Binder design against a GNAT family acetyltransferase from Haloquadratum walsbyi

The target was a GNAT family acetyltransferase from Haloquadratum walsbyi, or possibly one domain of it, and the binder was a 76-residue minibinder. All structures and binding outcomes here were computed, and none came from an assay.

Target sequence: MPVELATTSEQREDVFSVRRRVFVNEQDISETLEWDEHDNPAAPTAHFIAYSGSQPVGTARLRVLNESVPDDADNSVASDSGSDIDAKISTDTDTDTDTDTDADTDTCSGNTKQSNCNLETAVTETTTIGKVERVAVLADHRNQGWGARLMQTVETHARQCGLSILRLHGQTRVESFYNACGYSTVSDVFEEAGIPHVSMEKRL

Starting binder: SERARAAFLAYLDAAENLPDGEITPEQREIFRRIRAQPHLSPKKLAIKLLFALSRFLSPSALRELRAELREIIRQQ

Structure prediction before any mutation:
């Protein structure tokens, strides 16, 4: 079931086509709010695309947050980040102590047998947060597992790059979907674009 | 550490100056932008670099790059 990182211009256009159908056409978000600087070809943004056969049916976007760059993203379906409201940058002076080499094997499913080999790893304080945004599945493909597959692919990629936490703003009406993906609510309810949201996180 | 950061920045500088046939202009700009980011730790710079390059690399190449960056940082 192919969900993959979008690496070609054709795949990028498919990502944008899905977002337009869901957010612009279905949810009436203006074009000027849906598209932002994180969509530029040179932006350090990961886009993910799901295909049913040859048809693009779902997408998600992932960005790496840092302390000096505020996040600004619009999403009214499953995730959105118009602001970095949970900027709990309980961050850290990074003393990078890399305690394991299982990064090459860590993408396997199943239980990882990671051990706490060394107290120095507890001090690395390497809190690198990824922001998941623009999660969308075409209406006629919903409730078929595409959303979960998208999130799993995003998470696999995030782990491969060394991200520590994934964060999203989820509409409250789909909070249970993100709970089932292993996300926990970390904020009170707030409104974005007039729709109630919560900030949710998953530690990777 | 400042030494680890300096080593990582030197790596980025060398990568930015690779011959045109070895990296694309887009990859060269990624190296430049990451190198220009002030005050990020070496580990955060490495993660941002991996992430920005990920669409150009196979999963195995990405794993190899991650290991290389970890080694550069660890040796300091």
């Amino acid at each position: 079931m192919p969900v993959e990182l979008a690496t070609t211009s054709e795949q990028r256009e498919d990502v944008f086509s899905v977002r337009r159908r869901v957010f612009v056409n279905e949810q009436d978000i203006s074009e000027t709010l849906e598209w932002d600087e994180h969509d530029n070809p040179a932006a350090p943004t990961a886009h993910f695309i799901a295909y049913s056969g040859s048809q693009p049916v779902g997408t998600a976007r992932l960005r790496v947050l840092n302390e000096s760059v505020p996040d600004d993203a619009d999403n009214s379906v499953a995730s959105d980040s118009g602001s970095d409201i949970d900027a709990k940058i309980s961050t850290d002076t990074d003393t990078d102590t890399d305690t394991d080499t299982d990064a090459d094997t860590d993408t396997c499913s199943g239980n990882t047998k990671q051990s706490n080999c060394n107290l120095e790893t507890a001090v690395t304080e390497t809190t690198t947060i990824g922001k998941v945004e623009r999660v969308a599945v075409l209406a006629d493909h919903r409730n078929q597992g595409w959303g979960a597959r998208l999130m799993q692919t995003v998470e696999t990629h995030a782990r491969q790059c060394g991200l520590s936490i994934l964060r999203l703003h989820g509409q409250t009406r789909v909070e249970s979907f993100y709970n089932a993906c292993g996300y926990s609510t970390v904020s009170d309810v707030f409104e974005e674009a007039g729709i109630p949201h919560v900030s949710m996180e998953k530690r990777l | 550490s400042e030494r680890a950061r300096a080593a990582f920045l030197a790596y980025l500088d060398a990568a930015e100056n690779l011959p045109d046939g070895e990296i694309t202009p887009e990859q060269r700009e990624i190296f430049r932008r990451i190198r220009a980011q002030p005050h990020l730790s070496p580990k955060k710079l490495a993660i941002k670099l991996l992430f920005a390059l990920s669409r150009f690399l196979s999963p195995s190449a990405l794993r190899e790059l991650r290991a290389e960056l970890r080694e550069i940082i660890r040796q300091q």

The target site comprised a strand (Leu62 to Val64), a helix bearing His157, Gln160 and Cys161, and a loop (Pro41 to Pro44). The binder's helix 3 made most of the contacts, flanked by helices 2 and 4. Every mutation below is in the binder.

Trial 1. R55W replaced a helix 3 arginine that lay against target Thr7 and hydrogen-bonded to the Pro41 backbone. Predicted recognition was far poorer than in the starting design. No reliable pose emerged, perhaps because a rigid indole could not reproduce arginine's reach to the backbone.

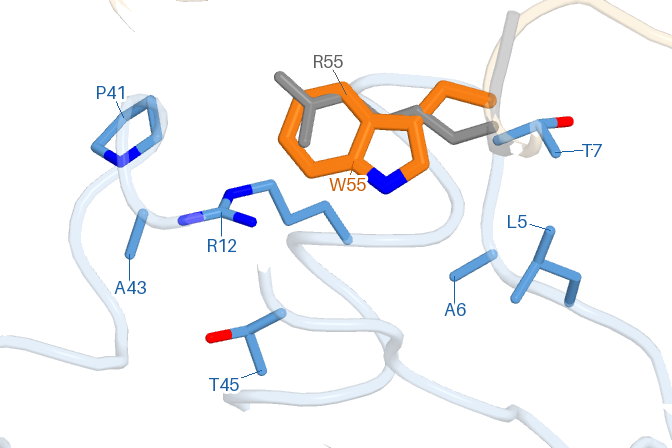
R55W near target Thr7 and Pro41, with the old side chain gray, the new one orange and target residues blue. Each close-up shows one of several predicted models, with close polar atoms joined by dashes; the description keeps to bonds found in a majority of the models.

Trial 2. K43V changed a helix 3 lysine with no lasting target contact. Predicted binding moved upward, making this the current lead. Valine rested against target Thr126, probably offering a compact nonpolar surface where lysine had been mobile.

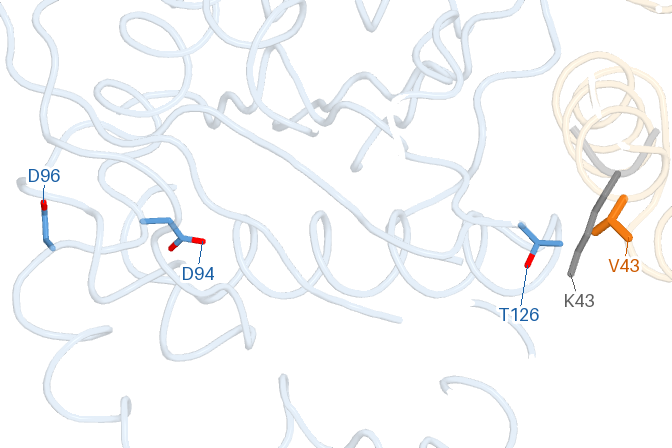
K43V with target Asp94, Asp96 and Thr126.

Trial 3. I47F altered a helix 3 residue nestled against target Thr128 and Gly162. Binding was predicted to be sharply down. The binder could not be placed reliably, suggesting too little room for a ring.

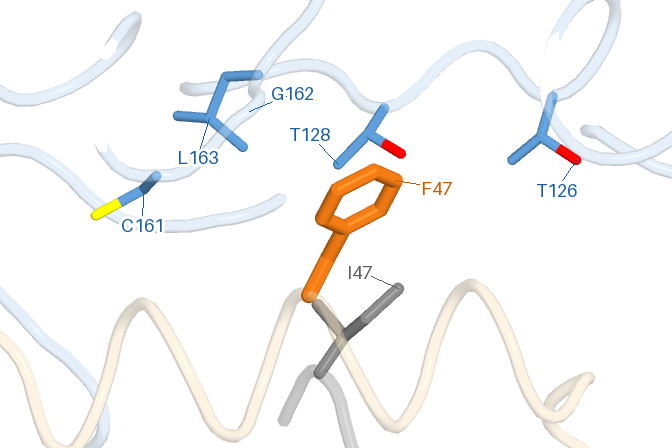
I47F with target Thr128, Gly162 and Leu163.

Trial 4. L62F enlarged a helix 4 leucine that only grazed target Gln160 and Cys161. Modelled recognition improved, and the mutation joined K43V in the current lead. The ring packed against both residues, plausibly filling a gap. Binder Glu26 and Glu29 also reached target Pro41 and Ala42, and binder Lys44 formed a salt bridge with target Glu67.

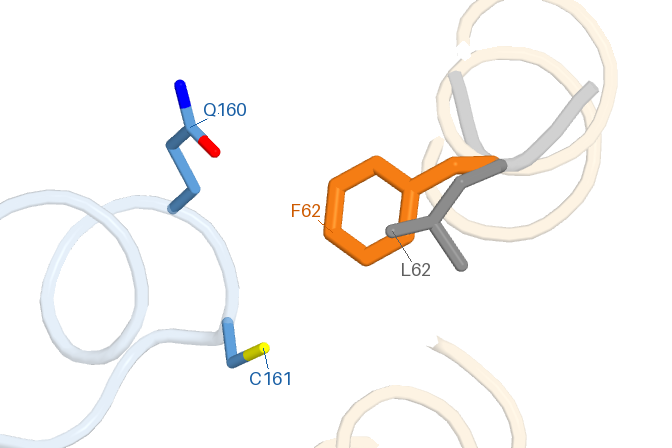
L62F with target Gln160 and Cys161.

Trial 5. E26F/S54D changed a helix 2 glutamate lying on target Pro41 and a helix 3 serine hydrogen-bonded to target His157. Predicted binding moved steeply downward, with no dependable pose. A carboxylate may have been costly to bury beside His157, but neither mutation was tested alone.

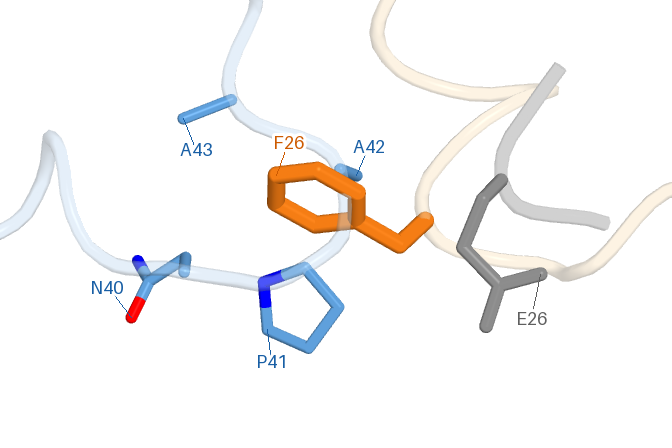
E26F laid onto the earlier design's pose, with target Asn40 to Ala43.

Trial 6. E26F/I47L changed the same glutamate on target Pro41 and the isoleucine against Thr128 and Gly162. The prediction was for much weaker binding. The pose shifted, with Phe26 still on Pro41 and Leu47 adding target Val64, Cys161 and Leu163. Binder Arg55 left target Leu5 and approached Arg12, a possible source of repulsion. Either mutation could have been responsible.

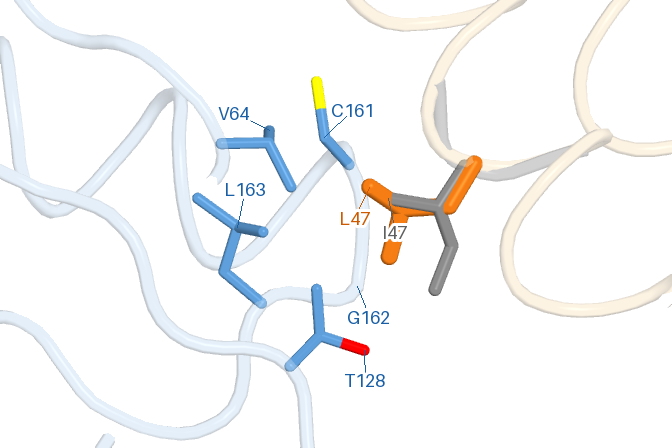
I47L with the old binder laid onto the new pose, showing target Val64, Thr128 and Leu163.

Trial 7. L50E replaced a helix 3 leucine packed against target Cys161. Computed recognition was far poorer than in the current lead. No credible pose remained, probably because a charge had lost water at a nonpolar contact without gaining a partner.

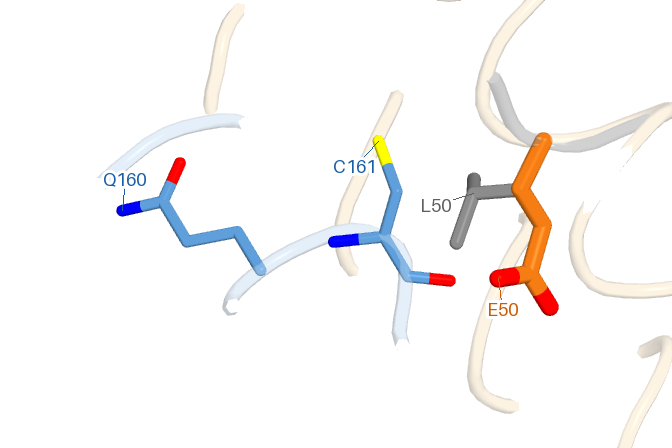
L50E laid onto the earlier design's pose, with target Gln160 and Cys161.

Trial 8. I30F enlarged a helix 2 residue that brushed target Ala42. The predicted direction was strongly downward. The ring covered Ala42 through Pro44, but binder Arg66 lost its hydrogen bond to the target's Gln160 backbone. Bulk at one edge may have disturbed the other.

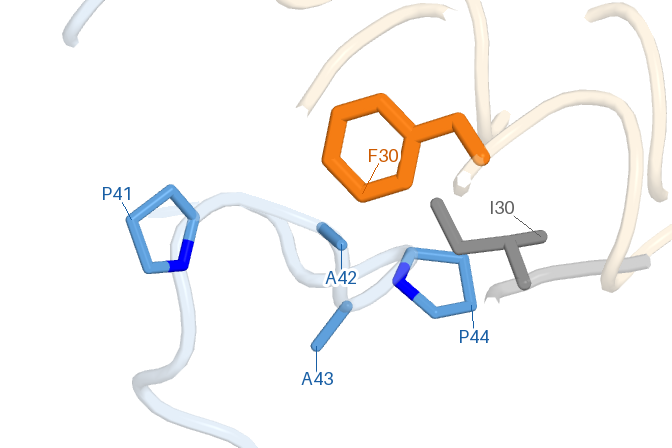
I30F with target Pro41 to Pro44.

Trial 9. R66I removed the helix 4 arginine that bonded to the backbone of target Gln160. Predicted binding was down by a wide margin. Isoleucine, whose side chain cannot donate a hydrogen bond, scarcely reached Gln160. The pose shifted and binder Ser54 lost its bond to target His157, suggesting that the arginine had helped orient the binder.

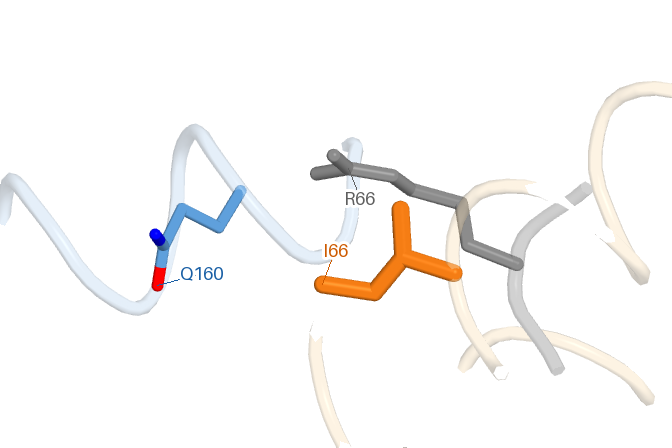
R66I with target Gln160.

Trial 10. H39G changed a loop histidine that had no persistent target contact. Predicted recognition roughly equalled that of the current lead, which was retained. Glycine only skimmed target Glu67, consistent with a peripheral position.

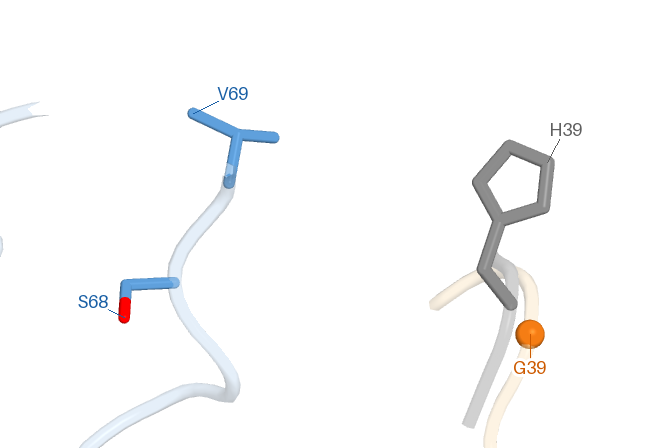
H39G with target Ser68 and Val69.

Trial 11. E29Y replaced a helix 2 glutamate resting on target Ala42. Predicted binding showed no clear movement, and the mutation was not kept. Tyrosine touched the same alanine, which presumably offered little more surface for a ring.

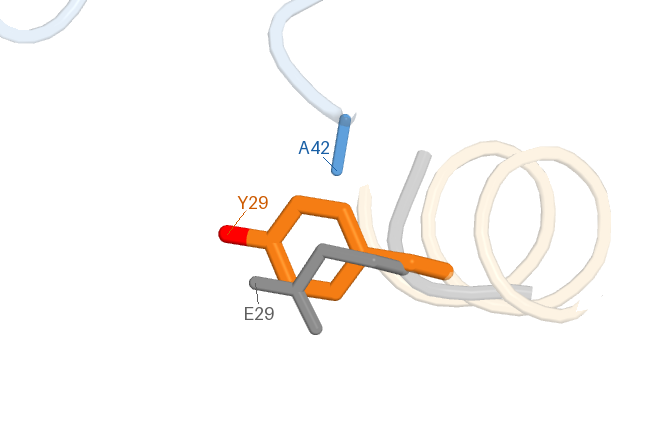
E29Y with target Ala42.

Trial 12. F51G removed the helix 3 ring that contacted target Ala46, Leu62, Arg63, Val64, His157 and Cys161. Modelled binding was far down, and no reliable pose was found. Glycine probably left the central pocket empty and may also have loosened the helix.

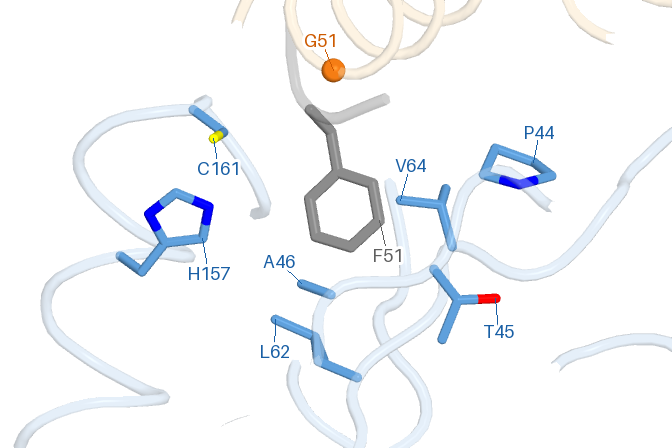
F51G laid onto the earlier design's pose, with target Leu62, Val64, His157 and Cys161.

Trial 13. R33A shortened a helix 2 arginine in light contact with target Ala42 through Pro44. Computed recognition was about the same, so the current lead stood. Alanine made no lasting contact and binder Arg55 left target Leu5, implying that these contacts contributed little.

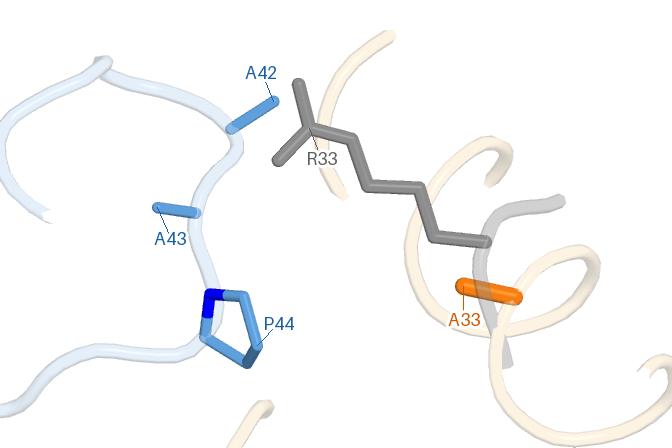
R33A with target Ala42, Ala43 and Pro44.

Trial 14. S54L replaced the serine hydrogen-bonded to target His157. Predicted binding went sharply downward, leaving no trustworthy pose. Leucine lacked the hydroxyl and was bulkier. Like the earlier aspartate variant, this suggested a need for a small, neutral polar group.

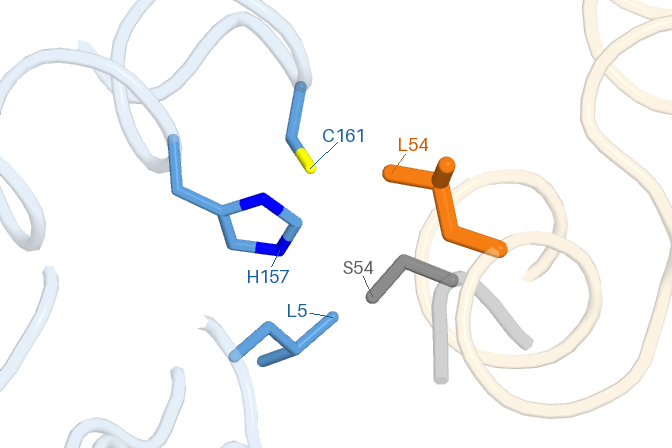
S54L laid onto the earlier design's pose, with target Leu5, His157 and Cys161.

Trial 15. K44Y/R70N changed a helix 3 lysine that paired with target Glu67 and touched Thr126, and a helix 4 arginine against target Leu119. Binding was expected to be much weaker. The complex could not be modelled with confidence. Losing two positive charges may have mattered against this acidic target, but their effects were not separated.

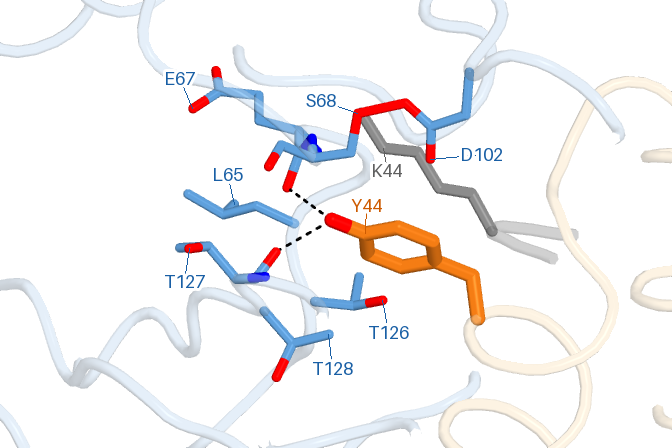
K44Y with target Glu67 and Thr126.

Trial 16. I47V/F51M changed the isoleucine on target Thr128 and Gly162 and the ring in the pocket around target Leu62 and Val64. Predicted recognition improved, and the pair entered the current lead. The pose shifted. Val47 added target Val64 and Leu163, while Met51 gained Pro44 and Thr45 and gave up Ala46 and His157. Binder Ile30, Arg33 and Lys48 settled against the target's Ala42 to Pro44 loop. Slimmer hydrophobic side chains may have allowed closer seating, though neither mutation could be credited alone.

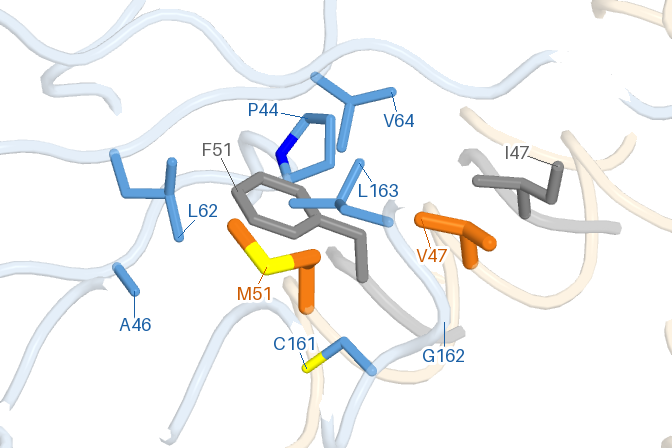
I47V/F51M with target Pro44, Leu62, Val64, Cys161 and Leu163.

Trial 17. L50V shortened the leucine against target Cys161. Predicted binding moved downward, and the mutation was dropped. Valine still touched Cys161, and binder Lys44 and Lys48 gained hydrogen bonds to target Asn66, so the contacts did not explain the loss. Valine's shorter reach or lower helix propensity may have contributed.

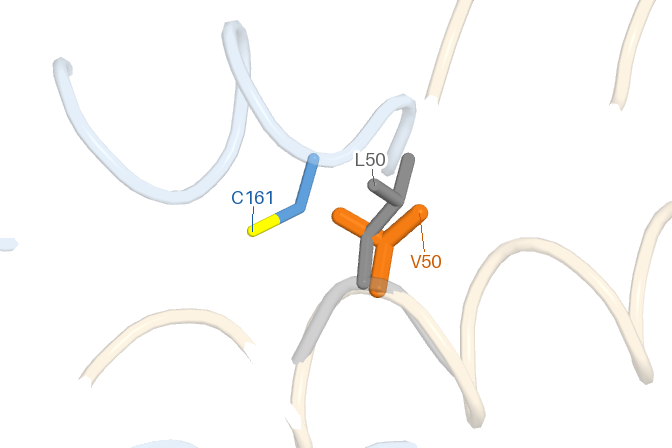
L50V with target Cys161.

The best design came from trial 16 and carried K43V/I47V/F51M/L62F. Its interface was modelled with confidence, and its predicted binding was far better than that of the start.

Final binder: SERARAAFLAYLDAAENLPDGEITPEQREIFRRIRAQPHLSPVKLAVKLLMALSRFLSPSAFRELRAELREIIRQQ

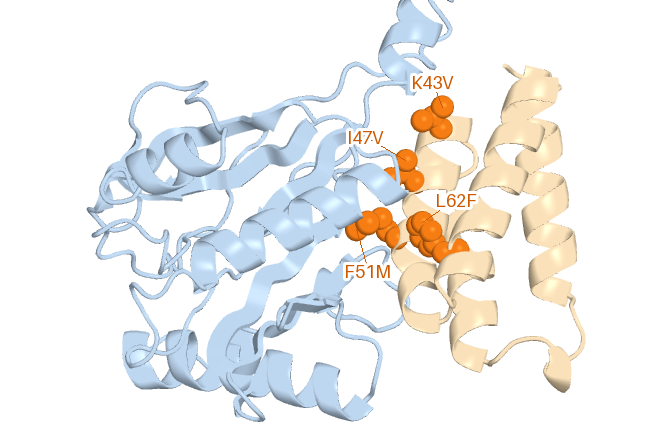
The final complex, with the target pale blue, the binder pale orange and side chains that differ from the start as orange spheres.

The predictions favored a closely fitted hydrophobic core on binder helix 3: Met51 against target Pro44, Leu62, Val64 and Cys161, paired with a small Val47 by Thr128 and Gly162, and Leu50 on Cys161. They also favored an aromatic ring at binder position 62 over target Gln160 and Cys161. Valine at 43 helped when introduced, although its Thr126 contact was absent from the final interface.

Around that core, the favored polar contacts ran from binder Ser54 to target His157, and from binder Arg55 and Arg66 to the target backbone at Pro41 and Gln160. The salt bridge from binder Lys44 to target Glu67 also persisted, though it was never tested alone. Binder positions 29, 33 and 39 tolerated the substitutions tried. The predictions argued against rings at 30, 47 and 55, a negative charge or valine at 50, an empty pocket at 51, and hydrophobic replacements at 54 and 66. Both variants carrying E26F also fared poorly, leaving it suspect.